# Shaping a minibinder for a DinB family protein

How can a small protein grip a surface where histidines and charged side chains sit beside prolines and aromatic rings? Polar groups that give up their water need new partners, while nonpolar patches need a close fit. This site, on a DinB family protein from Bacteroidota, poses both problems to a 64-residue minibinder. All structures and outcomes here come from computation, and no affinity has been measured.

Target sequence: MISMEVNDVIMIITKTPAVVRELLSGLNEEWLNATEGPDTWSPHDIVAHYIFGEQTDWIPRMQIILSEKEEKTFTPFDRNGHFAVGKGRSIESLLNQFEQLRKENIQILLASDISSEDLEKTGIHPAFGPVTLRQLLAAWAVHDMTHIHQLSRVIAKQYLDEVGPWKEYIGVLKNGNQ

Starting binder: VPDYDRIASAKILIEVLKELFGDNMPDAGQNNLPPEQLERVVAKAEERGLTREQVEDLLNIMYH

Predicted starting complex, target first:
């Protein structure tokens, strides 16, 4: 286990837009609209979800934690907010927006000049109760990784019936307890 | 979902999830739980006073 450092979080989350672009670039619409089944997200949906998170989650919640206001309760995240972001848009348009928003949000994070004391300041998560800035920033980095994992899982599962005997041994082809 | 104590109810739901799955929580990512597992969670949570609507609301919120 590695102790959280703000510069390490920045190093991780700075790379995410490029990783996502490299994974998705060159894929046609059949791949970009593929899913893991009913009520699951496609690669297109996942990029739209990243964008919605840039607009409504990490930085807005950090600003609540760091503000002088007494009210520290986060707005509940709208799990369906990505639908409006993604509707009628090309993957290239979404990837460009994600890259630009992440760049802007990292600039805000750097300009906040977060101290060791700031990392222990709290906000109120609507389900978890008190959470620290340390925990929020760590969750941001891990959340980036979970959606990269989800992207790789969606792509890999398209070949579930093509891989022959490897089907039973490759972990990404298994959907948790399925 | 009508107003309810989300924080207290989330603690109950987390206990239910740990009881049912331990450290083997299904890897749904940002997807819904498989229907069979959702029904197990709802059934156990209802024994402890949560409604289905509250369970679904909390699961959506807890991913972010």
């Amino acid at each position: 286990m590695i102790s959280m450092e703000v510069n390490d979080v920045i190093m991780i989350i700075t790379k995410t837009p490029a990783v996502v672009r490299e994974l998705l670039s060159g894929l046609n619409e059949e791949w970009l609209n593929a899913t893991e089944g009913p009520d699951t997200w496609s690669p297109h949906d996942i990029v739209a979800h990243y964008i919605f998170g840039e607009q409504t989650d990490w930085i807005p919640r950090m600003q609540i934690i760091l503000s002088e206001k007494e009210e520290k309760t986060f707005t509940p995240f709208d799990r369906n907010g990505h639908f409006a972001v993604g509707k009628g848009r090309s993957i290239e348009s979404l990837l460009n927006q994600f890259e630009q928003l992440r760049k802007e949000n990292i600039q805000i994070l750097l300009a906040s000049d977060i101290s060791s004391e700031d990392l222990e300041k709290t906000g109120i998560h609507p389900a978890f109760g008190p959470v620290t800035l340390r925990q929020l920033l760590a969750a941001w980095a891990v959340h980036d990784m979970t959606h990269i994992h989800q992207l790789s899982r969606v792509i890999a599962k398209q070949y579930l019936d093509e891989v022959g005997p490897w089907k039973e041994y490759i972990g990404v082809l298994k959907n948790g307890n399925q | 979902v009508p107003d309810y104590d989300r924080i207290a109810s989330a603690k109950i739901l987390i206990e239910v999830l740990k009881e049912l799955f331990g450290d083997n929580m299904p890897d749904a990512g940002q997807n819904n739980l498989p229907p069979e597992q959702l029904e197990r969670v709802v059934a156990k949570a209802e024994e402890r006073g949560l409604t289905r609507e509250q369970v679904e609301d909390l699961l959506n919120i807890m991913y972010h």

In the starting model, the binder's first helix lies along target residues P126 to G129, and the loop after it reaches W41 and R153. The third helix meets target P76 and R79, while the binder's terminal H64 sits among target H49, D57 and H143. Edits always refer to the binder. Each design is compared with the parent sequence, the best one up to that point.

## The first helix and the loop

Problem: What does R6N, in the first helix, do to binding?

Solution: Predicted binding is weaker, so the edit is dropped. Binder R6 rests against target P126, whereas asparagine only grazes P126 and A127. The shorter, polar side chain probably covers the proline ring less well.

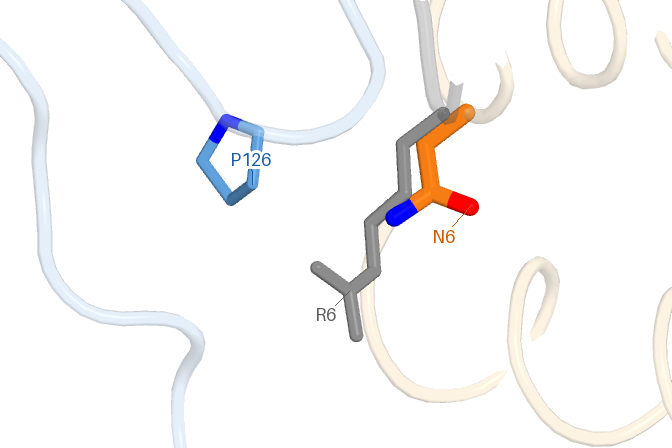
R6N beside target P126, with the old side chain in gray, the new one in orange and target residues in blue. Only one of the repeated predictions is pictured each time, with dashes for its possible hydrogen bonds; only those that persist from model to model count as bonds in the text.

Problem: How does I7E+N31G+L33K, spanning the first helix and the loop, compare?

Solution: This design is expected to be a stronger binder and becomes the parent sequence. The binder settles into a different position. Its E7 keeps isoleucine's contact with target G129 and adds a backbone hydrogen bond to P126. G31 trades asparagine's contacts with target E36, T40 and Q150 for a backbone bond to W41, and the backbone of K33 bonds to target N177, where leucine had no lasting partner.

Binder Q30 also gains hydrogen bonds to target H49 and Q150, and R6 reaches P76, though D27 loses its salt bridge to R153. Glycine's flexibility may help the loop settle, but no single edit can take the credit.

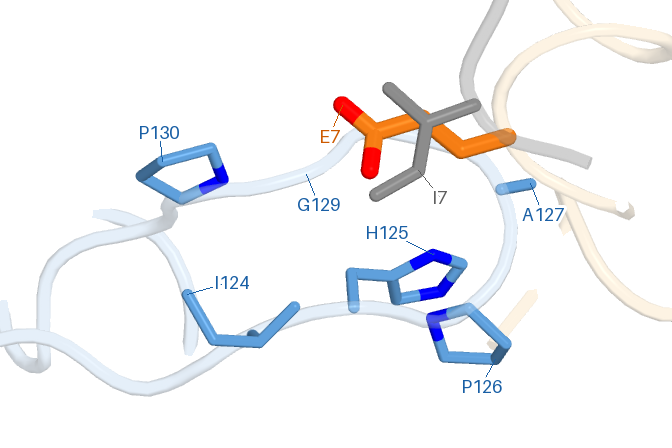
I7E beside the target stretch from I124 to P130.

Problem: What happens with R6Y in the first helix?

Solution: Binding is predicted to be weaker, and R6 stays. Tyrosine touches target P76 and P126 just as arginine does. The losses lie elsewhere: binder E7 leaves target G129, and K33 loses its bond to N177.

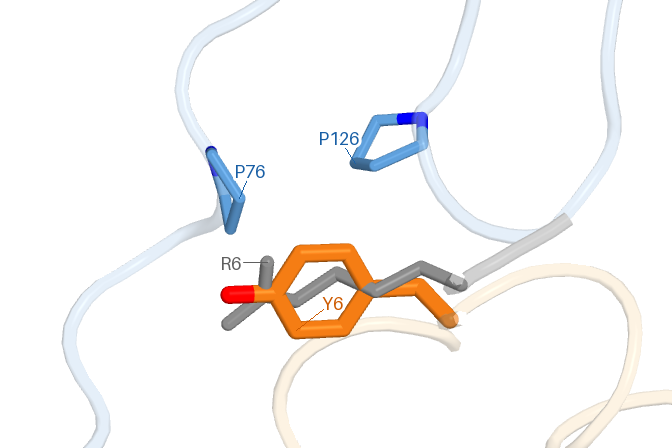
R6Y with target P76 and P126.

Problem: How does the loop respond to P26A+Q30E+K33L?

Solution: The design is expected to be a weaker binder and is set aside. Binder E30 hydrogen-bonds to target H143 and H147 as well as H49, and D27 regains R153. However, L33 loses the bond to target N177, A26 loses proline's faint touch on Q178, and the first helix gives up contacts with P76, P126 and G129. Gains around the histidines may not make up for these losses, though the edits cannot be judged separately.

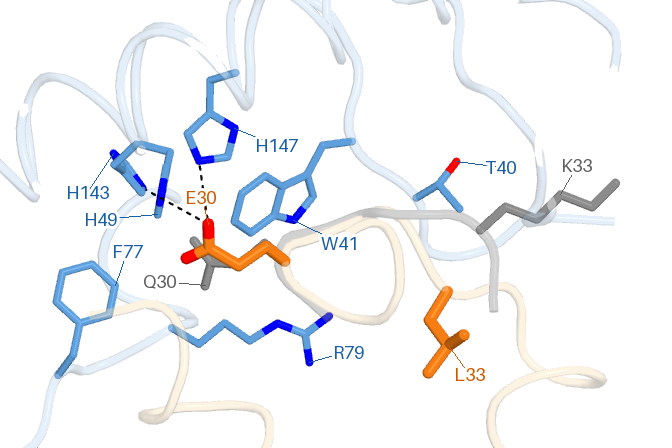
Q30E+K33L with target residues including W41, H49, H143 and H147.

Problem: What follows from shortening a loop side chain with N32S?

Solution: Predicted binding weakens, so N32 remains. Serine keeps asparagine's hydrogen bond to target R153 and adds one to Q150. Binder D27 also pairs with R153, but K33 again loses N177. That loss may matter, although the contacts give no clear explanation.

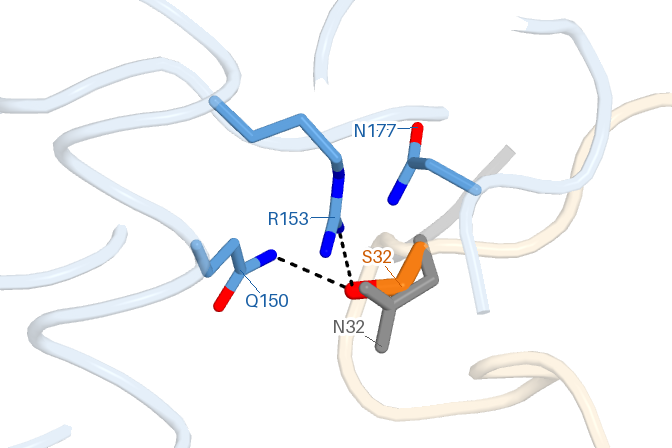
N32S with target Q150, R153 and N177.

## The helices and the loop

Problem: What is the effect of L20V+Q37E, in the first and second helices?

Solution: Predicted binding is stronger, and both edits enter the parent sequence. Neither position has a lasting target contact before or after, so the interface does not explain the gain. An effect on the binder's own shape or charge is possible.

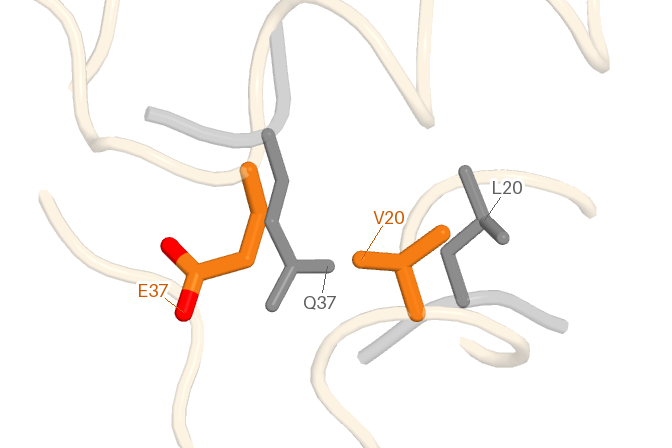
L20V+Q37E, with no target residue close enough to be drawn.

Problem: How does the third helix take E56F?

Solution: The design is expected to be a much weaker binder, and E56 is kept. Glutamate only brushes target R79 here, and phenylalanine finds no stable partner. Binder R6, E7 and G31 also lose contacts with target P76, P126 and Q150, respectively. Removing a negative charge near an arginine may contribute.

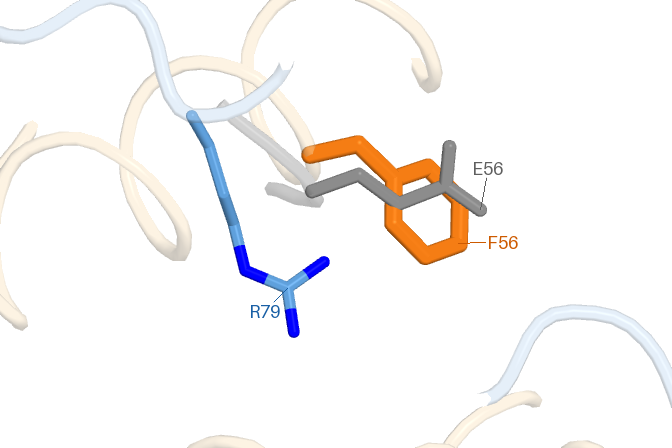
E56F near target R79.

Problem: What comes of D27Y in the loop?

Solution: Predicted binding is much weaker, so the edit is discarded. Tyrosine lies against target H149, but the backbone bond from D27 to target N177 disappears. The binder moves, with Q30 leaving target W41 and the first helix losing contacts at P76 and P126. The bulky ring seems to be accommodated at the expense of the wider fit.

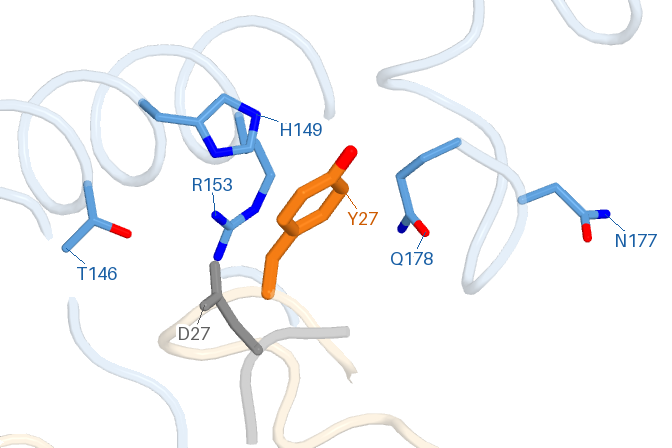
D27Y with target T146, H149, R153, N177 and Q178.

## The third helix and its partners across the interface

Problem: What does I61V change in the third helix?

Solution: Predicted binding is about the same, and the parent sequence keeps I61. Isoleucine touches target P76, while valine touches P126. Either branched, nonpolar side chain appears to suit this space between prolines.

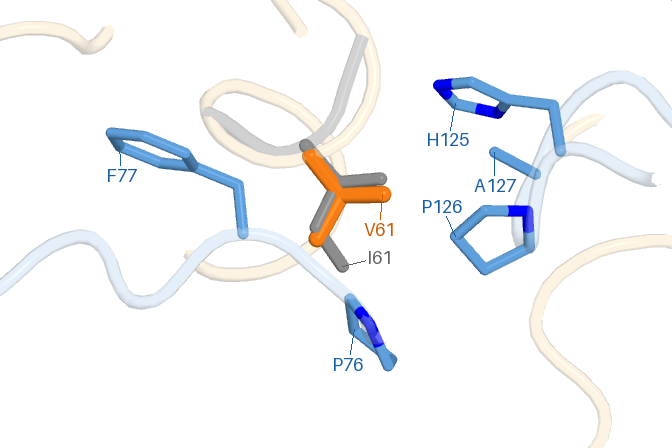
I61V with target P76, F77 and H125 to A127.

Problem: How does R6Y fare now that the parent sequence carries L20V+Q37E?

Solution: This time the design is expected to be a stronger binder, and Y6 is carried forward. Like arginine, tyrosine contacts target P76 and P126, but the earlier losses at G129 and N177 are not seen. Aromatic rings often sit well against proline, yet that alone cannot explain the reversal. The edit's value evidently depends on the rest of the binder.

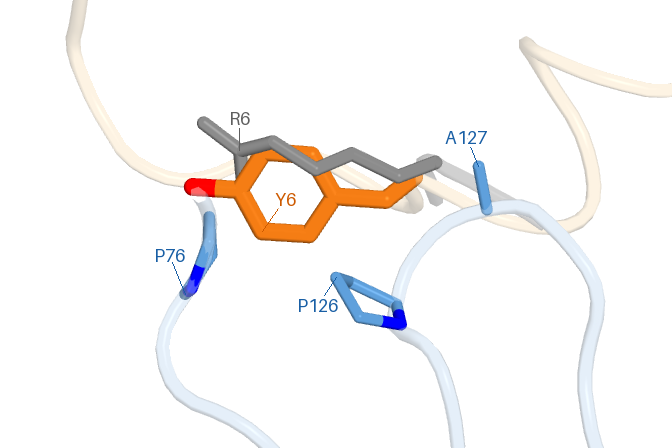
R6Y with target P76, P126 and A127.

Problem: What if E56K reverses a charge on the third helix?

Solution: Binding is predicted to be much weaker, and the edit is dropped. In the current parent sequence, E56 forms a salt bridge with target R79. Lysine pairs with target D39 instead, while binder E53 takes over R79. These replacements apparently do not compensate for putting a positive charge beside the arginine.

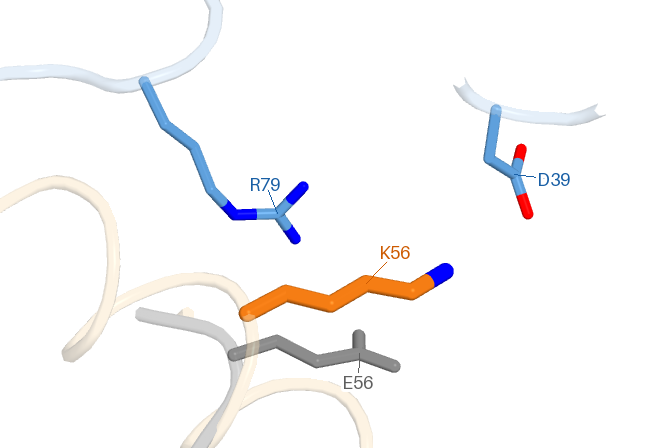
E56K with target D39 and R79.

Problem: How does a larger side chain, I61Y, compare?

Solution: A much weaker binder is predicted, so I61 stays. Tyrosine keeps the contact with target P76 and adds F77, while binder D57 gains a salt bridge to target R79 and Y63 meets T146. These gains do not account for the outcome. Since valine is tolerated, the ring may simply be too large.

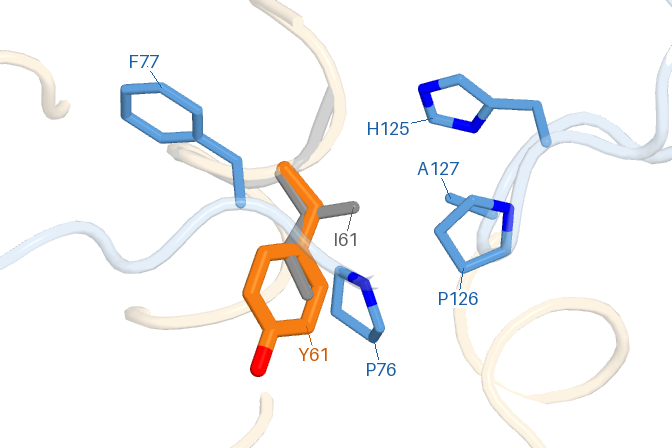
I61Y with target P76, F77 and H125 to A127.

Problem: What does Q30M+E56I+N60S do across the loop and third helix?

Solution: Predicted binding is much weaker, and none of the edits is kept. Binder M30 still touches target W41, H49 and H147 but loses glutamine's hydrogen bonds. I56 touches target R79 without a salt bridge, and S60 keeps asparagine's contact there. Binder D27 switches from target N177 to T146 and R153, while G31 and N32 lose their bonds to W41 and R153. Lost polar pairing is a plausible cause, though no edit is isolated.

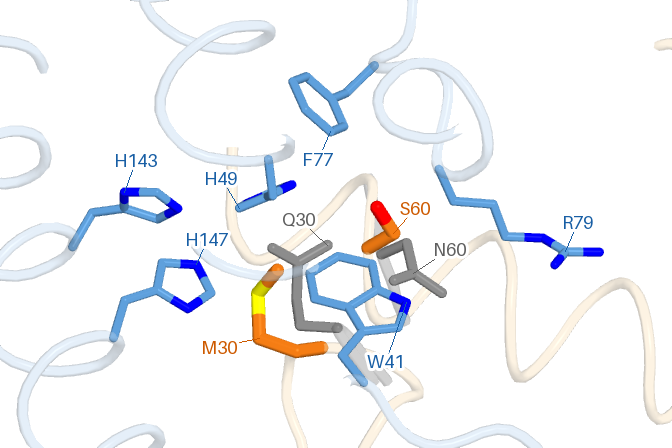
Q30M+N60S with target residues including W41, H49, R79 and H147.

Problem: What results from E53Y+E56R in the third helix?

Solution: This design is expected to be a much weaker binder and is not retained. Y53 loses glutamate's slight contact with target R79, and R56 replaces the salt bridge with a like charge close by. Binder Q30 and K33 also lose bonds to target H147 and N177. Repulsion is a likely contributor, consistent with E56K, though E53Y may share the cost.

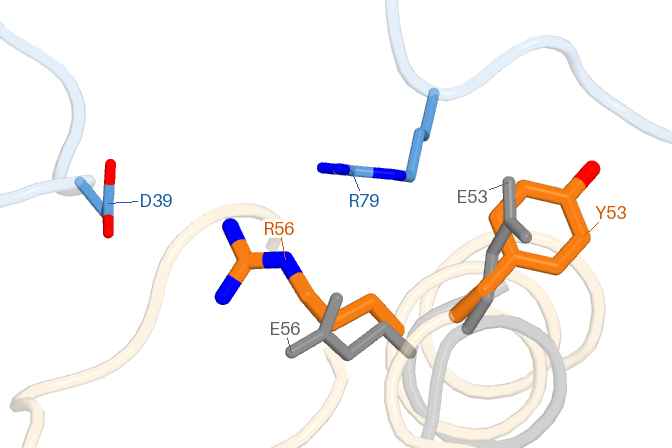
E53Y+E56R with target D39 and R79.

Problem: In the first helix, what does E7V do?

Solution: Predicted binding is weaker, so E7 remains. Valine preserves the backbone bond to target P126, and binder I61 gains a contact with that proline, leaving the decline unexplained. Valine's lower helix propensity or the lost charge could be responsible.

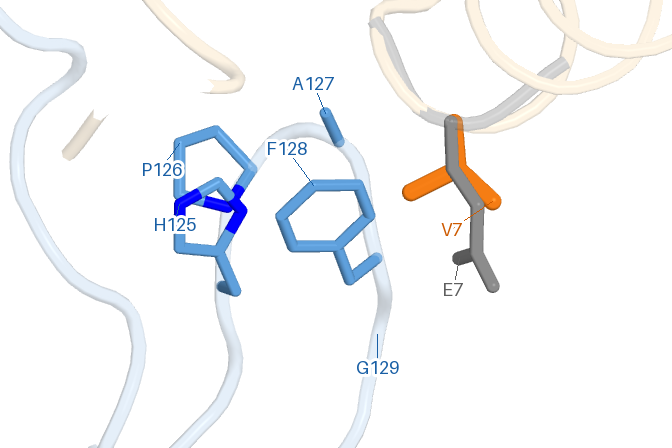
E7V beside target H125 to G129.

## What this target wants

The best design overall carries R6Y+I7E+L20V+N31G+L33K+Q37E. It is expected to be a much stronger binder than the starting sequence, and its interface is modelled with confidence.

Final binder: VPDYDYEASAKILIEVLKEVFGDNMPDAGQGNKPPEELERVVAKAEERGLTREQVEDLLNIMYH

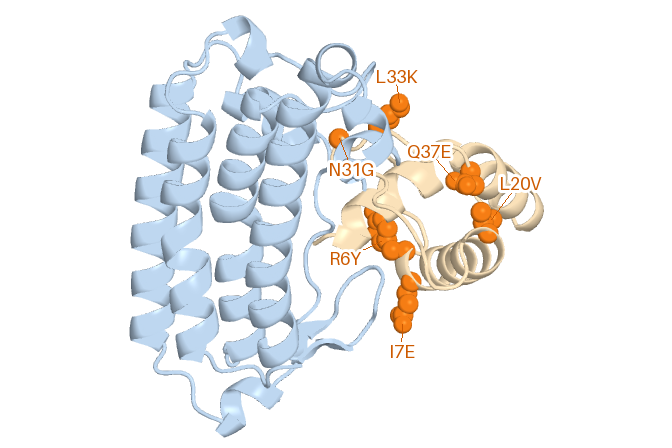
The final complex, with the target in pale blue, the binder in pale orange and side chains that differ from the start as orange spheres.

Against target P76 and P126, the predictions favor a large side chain at binder position 6, with tyrosine preferred only alongside V20 and E37. They also favor glutamate at 7 and a compact, branched residue at 61. Facing target R79, they favor glutamate at 56, since every design that replaces it is predicted to bind much more weakly.

In the loop, the favored arrangement has binder Q30 hydrogen-bonded to target H49 and H147, N32 to R153, and the backbones of G31 to W41 and of D27 and K33 to N177. Binder A10 and M62 cover target A127 and F128, and H64 bonds to H49, D57 and H143, though these binder positions are never varied.

The predictions argue against aromatic rings at binder positions 27, 56 and 61, positive charge at 56, and extra local contacts that come at the cost of the fit elsewhere.